# Side-chain recognition between a minibinder and NusB

The target was the bacterial transcription antitermination protein NusB: MSLDTPDAGSRWTGRHNARAAALQALYECEIGGLTPQQALGVLHHAGPPDVTDPGESEHAFVIALVKGAIANRVALDERIGDAAKNWRVERMAVLDRLVMQLAVEEMMSHRDSPPRVVISEAIELARAFSGEEAAKFVNGVLDGVFRKLKDEGLVDQ

The starting design was a minibinder of 64 residues: MEKIVEELYEALEKSPREKFFDSFPWSEKYTKKYLKGMFKHFKEENPDKSDEEVVEMVKKILSK

Folding the sequences together gives this model.
């Protein structure tokens, strides 16, 4: 996979792992029954994930993504559902929905993350956990979300 | 604390979460830090419960 090969060095490796850690925390809320406070508390006690990149700034990024995704869940699900052209958000595979929630949260709240990178990272997570069909679905939905956010002036790229 | 974390790690290996955790790129060391974080946070929420009771609470989460 060309997306699995570093293209300009490894400057995005730490953030890929940070996004994966955020996905794990949201998964524990969804499946494990953790409250948002519990999920964040676990992350605070665990510290940064093992990565080849710096840990402390990536730890803060993980916390911010999880907090934002939880706080904005209704709005995130609305944008995903609108781009998917129906109210099937609750019928989506859990991991696919969570991957998309994180991606939309990052596009809206983290200006230093280019939206195309965010989408590419989300596609990689979906492929890794749910397979190629899920990756294609996530790609289509997130592209639709991105175009709408751009039309609304909420993202620059 | 190491004994508690090892017990939780063994429970994770037997749980439906094992494949999910194993899919992440991080080491066994970080997985154990995560489990330690679960224990510590739940102990903070339940200061009147024994360590064994908190371990069982975490195990129930892992079994889902």
């Amino acid at each position: 996979m060309s997306l699995d090969t570093p293209d300009a060095g490894s400057r995005w490796t730490g953030r890929h792992n940070a996004r994966a850690a955020a996905l794990q925390a949201l998964y524990e809320c969804e499946i494990g029954g953790l409250t948002p406070q519990q999920a964040l508390g676990v992350l605070h006690h665990a510290g940064p994930p093992d990565v080849t990149d710096p840990g402390e700034s990536e730890h803060a990024f993980v916390i911010a993504l999880v907090k934002g995704a939880i706080a904005n869940r209704v709005a995130l699900d609305e944008r995903i559902g609108d781009a998917a052209k129906n109210w099937r958000v609750e019928r989506m595979a859990v991991l696919d929905r969570l991957v998309m929630q994180l991606a939309v949260e990052e596009m809206m709240s983290h200006r230093d993350s280019p939206p195309r990178v965010v989408i590419s990272e989300a596609i990689e997570l979906a492929r890794a956990f749910s397979g190629e069909e899920a990756a294609k679905f996530v790609n289509g939905v997130l592209d639709g979300v991105f175009r709408k956010l751009k039309d609304e002036g909420l993202v620059d790229q | 604390m190491e004994k508690i974390v090892e017990e939780l790690y063994e429970a994770l290996e037997k749980s439906p979460r094992e494949k999910f955790f194993d899919s992440f790129p991080w080491s066994e060391k970080y997985t154990k830090k995560y489990l330690k974080g679960m224990f510590k946070h739940f102990k903070e929420e339940n200061p009147d419960k024994s360590d064994e009771e908190v371990v069982e609470m975490v195990k129930k989460i892992l079994s889902k």

The site lay mainly on the target helices bearing A20, Q24, Y27 and E28, and Q38, V42 and H45. It extended to the loop residues L34 and G47 to P49, and to L95 and F129 from further along the target chain. The binder met this surface with its second and third helices, the loop between them, and the end of its chain. All structures and binding effects described here were computed, and none was measured. Mutations always refer to the binder, and each variant was made from, and compared with, the best design so far.

1. The first variant carried H41F, in the binder's third helix, where the histidine lay against target Q38, G41 and H45. Predicted affinity rose, and the variant became the best design so far. The phenylalanine kept those neighbours and also reached target V42. Elsewhere, binder F20 gained target L23, while binder F24 and W26 lost touch with target Q24. A nonpolar side chain probably suited the patch around target G41 and V42 better than histidine, whose ring nitrogens are costly to shield from water.

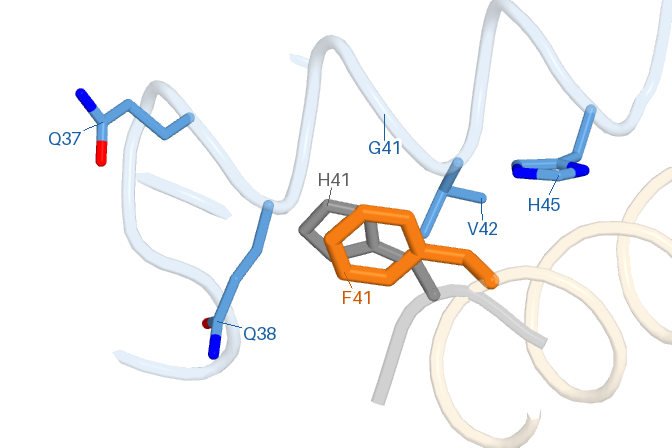
H41F is shown with target Q38, G41, V42 and H45; in the close-ups the old side chain is gray, the new one orange and the target's residues blue. Only one of the repeated predictions is pictured each time, with dashes for its possible hydrogen bonds; a bond that most other predictions lack is treated as absent in the text.

2. F21W and M38I were introduced together. Binder F21, in the second helix, touched target Q24, and M38, in the third, touched target V42. Predicted binding was much weaker, and the pair was discarded. Both new residues kept the same partners, and the only loss was the close packing of binder R17 against target E28. The contacts did not explain so large a fall, and either mutation could have been responsible.

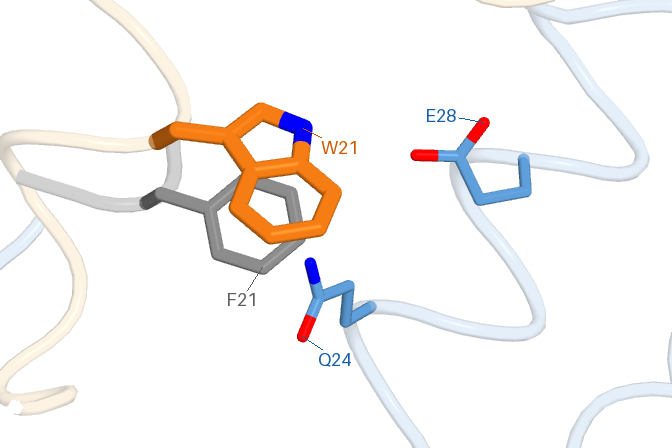
F21W is shown with target Q24 and E28.

3. This variant combined G37P and F41L in the third helix. Binder G37 only grazed target V42, H45 and A46, while F41 rested against target Q38, G41, V42 and H45. Predicted affinity fell sharply, so neither mutation was kept. The proline met target H45 and A46, but the leucine retained only Q38. Binder K40 and E44 both lost their hold on target H45, although binder E45 gained a hydrogen bond to target Q38. Proline lacks the backbone NH that a helix uses for hydrogen bonding, so it may have distorted this stretch, but its effect could not be separated from that of the leucine.

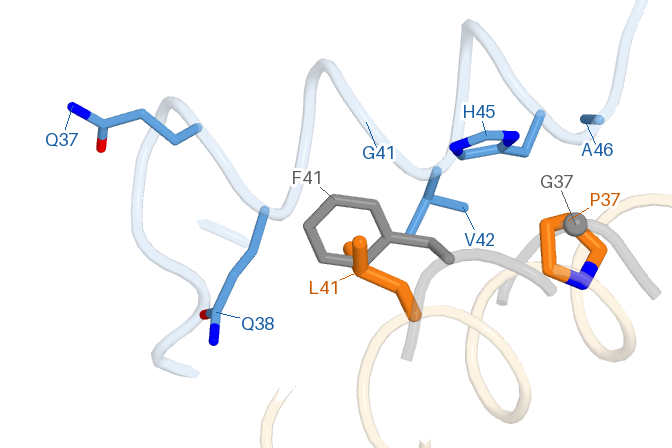
F41L and G37P are shown with target Q38, G41, V42, H45 and A46.

4. F24L was paired with K64R. Binder F24, in the loop after the second helix, contacted target A20, L125 and F129; K64, the last residue of the chain, merely brushed target I31 and G32. The variant was predicted to bind better and became the best design so far. The leucine kept only target F129, but binder P25 settled against target H16 and A20, and binder W26 regained target Q24. The arginine lay against target G32 and formed a hydrogen bond to its backbone. Binder R17 and F20 lost packing with target E28 and L23, respectively. The gain may have come from a better-seated loop, the new hydrogen bond, or both.

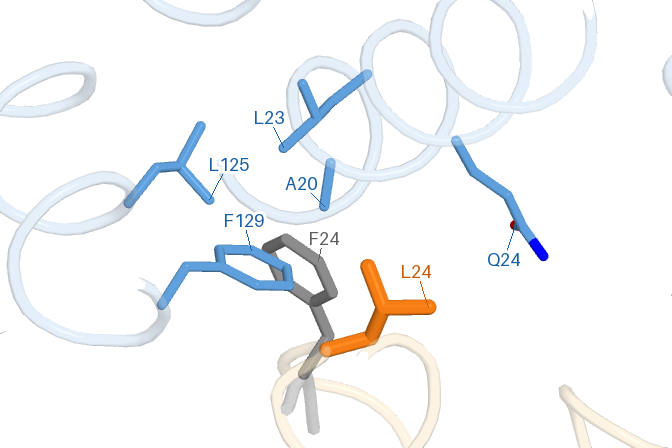
F24L is shown with target A20, L23, Q24, L125 and F129.

5. R64L replaced the terminal arginine, which touched target G32 and hydrogen-bonded to its backbone. Predicted affinity was lower, and the arginine stayed. The leucine made no lasting contact with the target. Because this mutation was made alone, it showed that position 64 mattered despite being at the end of the chain. Arginine's reach and its ability to donate hydrogen bonds probably suited the target backbone here, whereas leucine's shorter hydrocarbon side chain could offer neither.

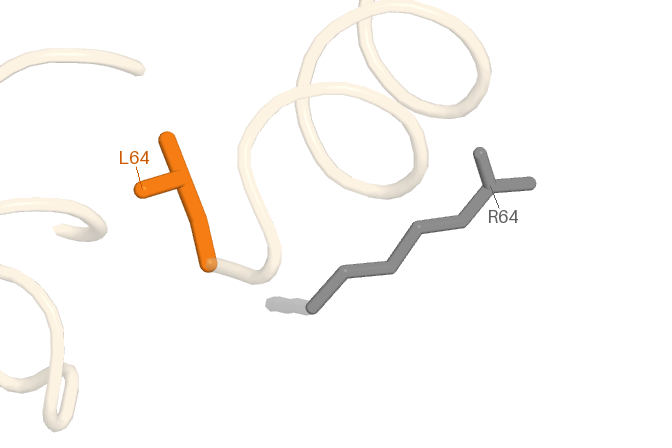
R64L is shown with the old binder laid onto the new pose, and no target residue is near enough to be drawn.

6. The next mutations were R17Q and F41V. Binder R17, in the second helix, lay against target Y27 and formed a salt bridge with target E28, while F41 covered target Q38, G41, V42 and H45. Predicted binding was stronger, and both mutations were carried forward. The glutamine kept target Y27 without the salt bridge, and the valine kept all its predecessor's partners except H45. Binder L24, Y30 and E45 gained packing with target Q24, A46 and Q38, respectively, while binder F21 drew away from target Q24 and binder K33 lost a hydrogen bond to the backbone of target P48. Neither mutation could be credited alone, but the salt bridge and an aromatic ring at position 41 both appeared dispensable. Valine, like phenylalanine, reached target V42, which the histidine and the leucine of variant 3 had not.

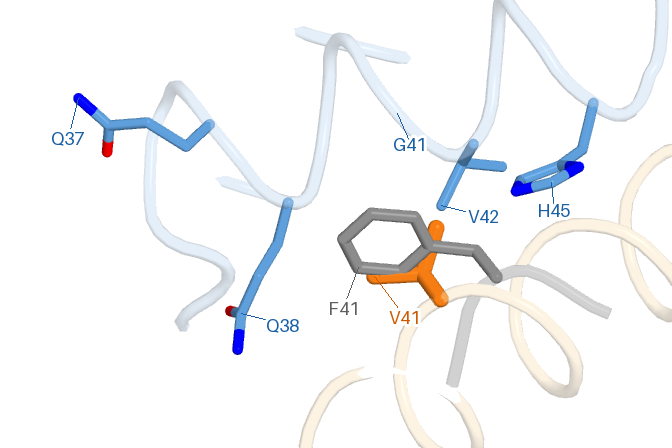
F41V is shown with target Q38, G41, V42 and H45.

7. E44F and R64E altered residues that each made a hydrogen bond: binder E44, in the third helix, to target H45, and R64 to the backbone of target G32. The variant ranked lower and was set aside. The phenylalanine found no stable partner, and the glutamate still touched target G32 but no longer bonded to it. A charged glutamate cannot donate a hydrogen bond to a backbone carbonyl as arginine can. Loss of either bond could have accounted for the result, and a new contact between binder K33 and target A46 evidently did not compensate.

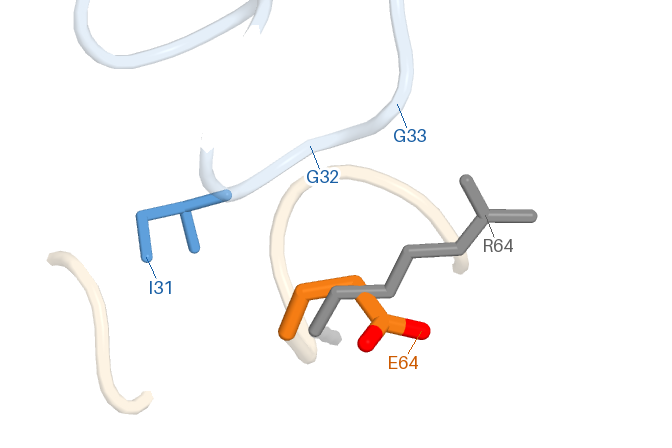
R64E is shown with target I31, G32 and G33.

8. F20V changed a residue of the second helix whose ring sat among target L23, Q24, Y27, L95 and F129. Predicted affinity fell, and the phenylalanine was retained. The valine reached only target Y27 and F129. Binder F21, L24 and K33 picked up contacts with target Q24, A20 and A46, respectively, without making good the loss. The likely reason was size: this largely hydrophobic pocket accommodated a whole aromatic ring, and valine left its L23 and L95 side uncovered.

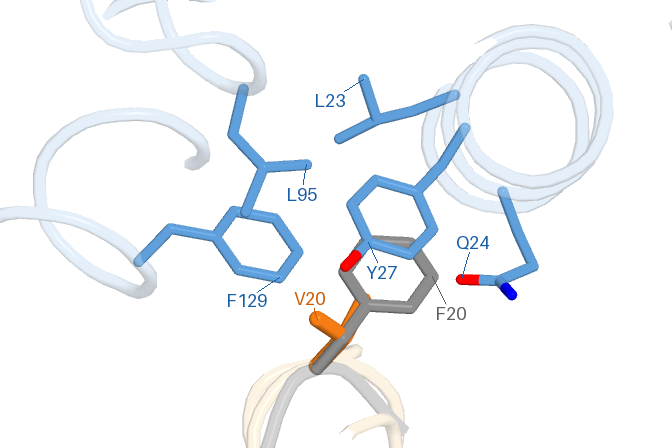
F20V is shown with target L23, Q24, Y27, L95 and F129.

9. S23I was combined with R64K. Binder S23, in the second helix, touched target F129, and R64 held its hydrogen bond to the backbone of target G32. This variant was predicted to bind worse and was not kept. The isoleucine added target A128, and the lysine lay against target I31 and G32 without the hydrogen bond. Binder Y30 also lost its bond to the backbone of target G47, and contacts around target A20 and Q24 rearranged. The isoleucine may have contributed, but the result fitted variants 5 and 7, in which replacing arginine also removed the G32 bond. Positive charge alone did not seem enough to preserve that bond.

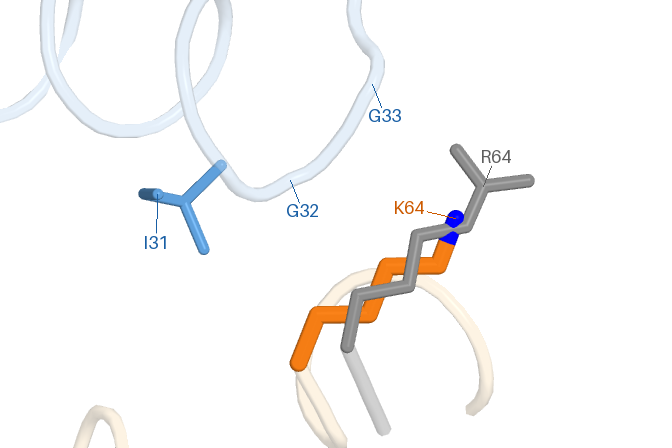
R64K is shown with target I31, G32 and G33.

10. W26F was made in the binder loop, where the tryptophan lay between target A20 and A21 on one side and P49 on the other. Predicted affinity was higher, making this the best design so far. The phenylalanine kept those contacts and added target N17. Binder L24 gained target A20, Y30 gained target D50 and K33 gained target A46, although Y30 lost its hydrogen bond to the backbone of target G47. The smaller ring probably fitted more easily between the target's helix and loop, letting nearby binder residues settle against the surface.

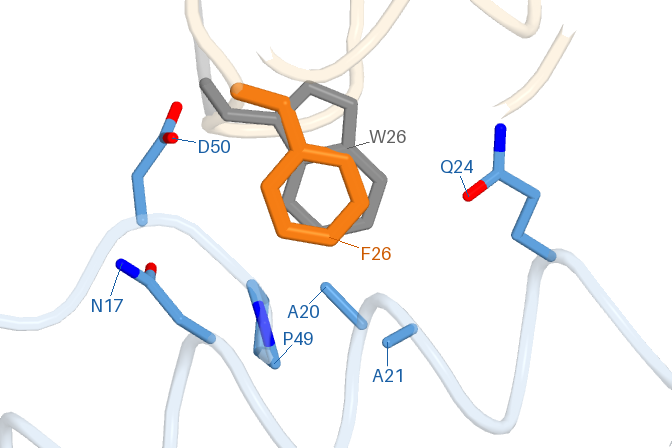
W26F is shown with target N17, A20, A21 and P49.

11. F21W was now tried alone, at a point where binder F21 had only glancing contact with target Q24 and E28. Predicted binding was about the same, and the mutation was not adopted. The tryptophan, whose ring NH is a donor, formed a hydrogen bond to target E28, while binder Y34 lost contact with that residue. These changes may have offset each other. The result pointed to M38I, or to the combination, as the cause of the large fall in variant 2, although the surrounding design had changed since then.

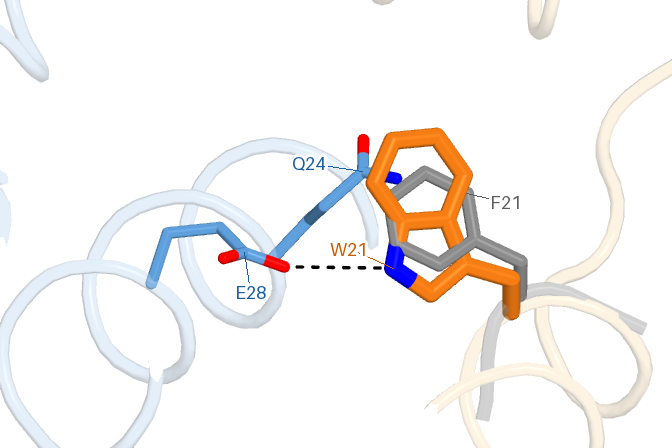
F21W is shown with target Q24 and E28.

12. G37A added a methyl group in the third helix, where the glycine scarcely met target V42 and H45. Predicted affinity was essentially unchanged, so the glycine remained. The alanine nestled against target V42, H45 and A46. Binder Y30 recovered its bond to the backbone of target G47 but lost target D50, and binder K33 lost target A46. There seemed to be room for a small side chain, though filling it exchanged some contacts for others.

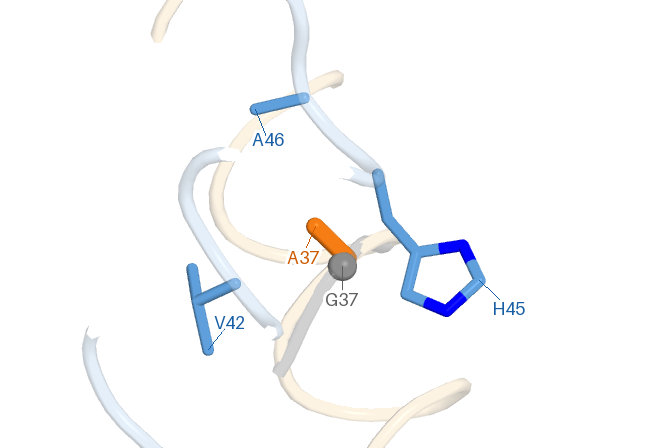
G37A is shown with target V42, H45 and A46.

13. K33R replaced a lysine in the third helix that leaned on target A46. The variant ranked level with the best design so far, which stayed as it was. The arginine formed hydrogen bonds to the backbone of target A46 and P48. Such bonds may have done little more than replace those made with water, while restricting a flexible side chain.

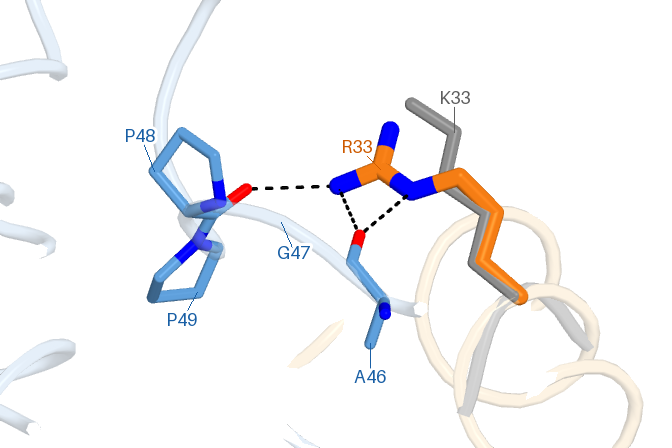
K33R is shown with target A46, G47, P48 and P49.

14. F21W and G37A were then combined, replacing residues that lightly touched target Q24 and E28, and target V42 and H45, respectively. Predicted affinity again held steady, and the pair was not carried forward. The tryptophan bonded to target E28 and the alanine met target V42, H45 and A46, just as they had separately. Binder K19 gained target F129 and Y30 traded target D50 for the G47 backbone bond, but binder L24 lost target A20 and F129. Mutations that were neutral apart showed no added benefit together.

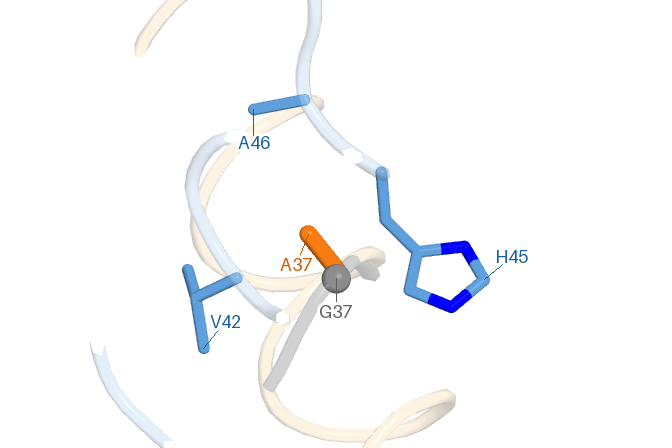
G37A is shown with target V42, H45 and A46.

15. S23G removed the small side chain that rested on target F129. There was no clear change in predicted binding, and the serine was kept. The glycine only skimmed target A128 and F129. Binder Q17 gained a hydrogen bond to target E28, and binder Y30 lost target D50. The serine's contact probably contributed little, with binder F20 and L24 also covering target F129.

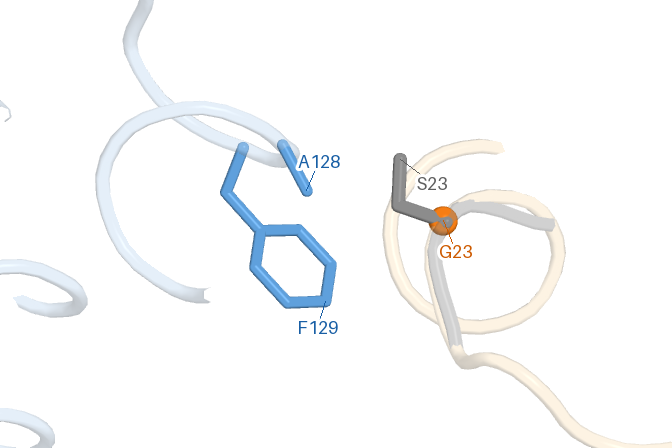
S23G is shown with target A128 and F129.

16. I61V shortened a side chain in the fourth helix that contacted target G32 and L34. Predicted affinity was comparable, and the best design so far was left unchanged. The valine kept both partners, while binder Q17 gained a hydrogen bond to target E28 and binder M38 came into contact with it. Either branched hydrophobic residue appeared large enough for this patch.

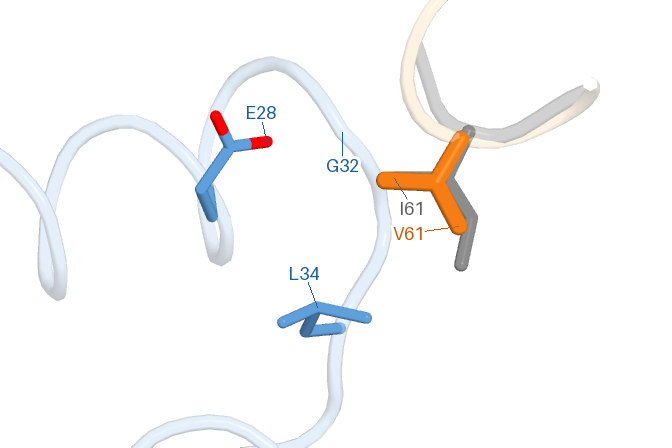
I61V is shown with target E28, G32 and L34.

The best design overall was variant 10, which differed from the start by R17Q, F24L, W26F, H41V and K64R. It was predicted to bind far better than the starting design, and its interface was modelled with confidence. In that final model, binder S27 hydrogen-bonded to target D50, and binder R64 touched target G32 without the backbone bond seen earlier, which left some doubt about how persistent that bond was.

Its sequence was: MEKIVEELYEALEKSPQEKFFDSLPFSEKYTKKYLKGMFKVFKEENPDKSDEEVVEMVKKILSR

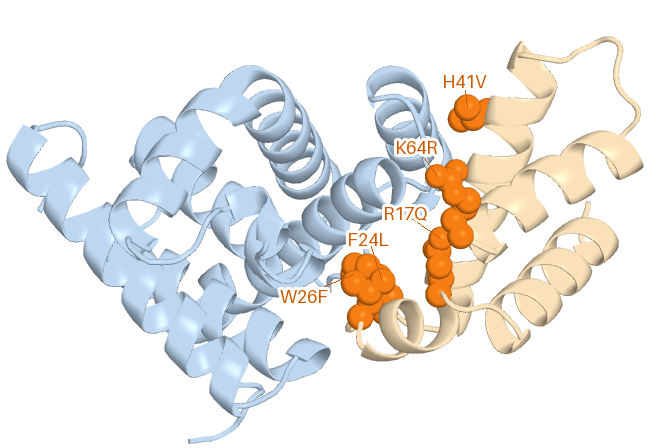
The whole final complex is shown with the target in pale blue, the binder in pale orange and the side chains that differ from the start as orange spheres.

Against NusB, the predictions favored nonpolar side chains sized to their sites. Binder position 20 was best served by phenylalanine in the pocket of target L23, Q24, Y27, L95 and F129, and position 26 by phenylalanine rather than tryptophan between target A20, A21 and P49. Position 41 suited a nonpolar residue that reached target V42, either phenylalanine or, alongside R17Q, valine. Arginine was preferred at position 64, beside target G32. Leucine at 24 and glutamine at 17 belonged to the best design, though each arrived with another mutation. Binder Y30, Y34 and F42 remained at the interface throughout and were never varied.

The predictions argued against shrinking binder F20 to valine or replacing R64 and, less certainly because they came in pairs, against proline at 37, leucine at 41, isoleucine at 23 or 38, and giving up the hydrogen bond from binder E44 to target H45. Extra hydrogen bonds from binder positions 21 and 33 brought no predicted gain, nor did alanine at 37, glycine at 23 or valine at 61.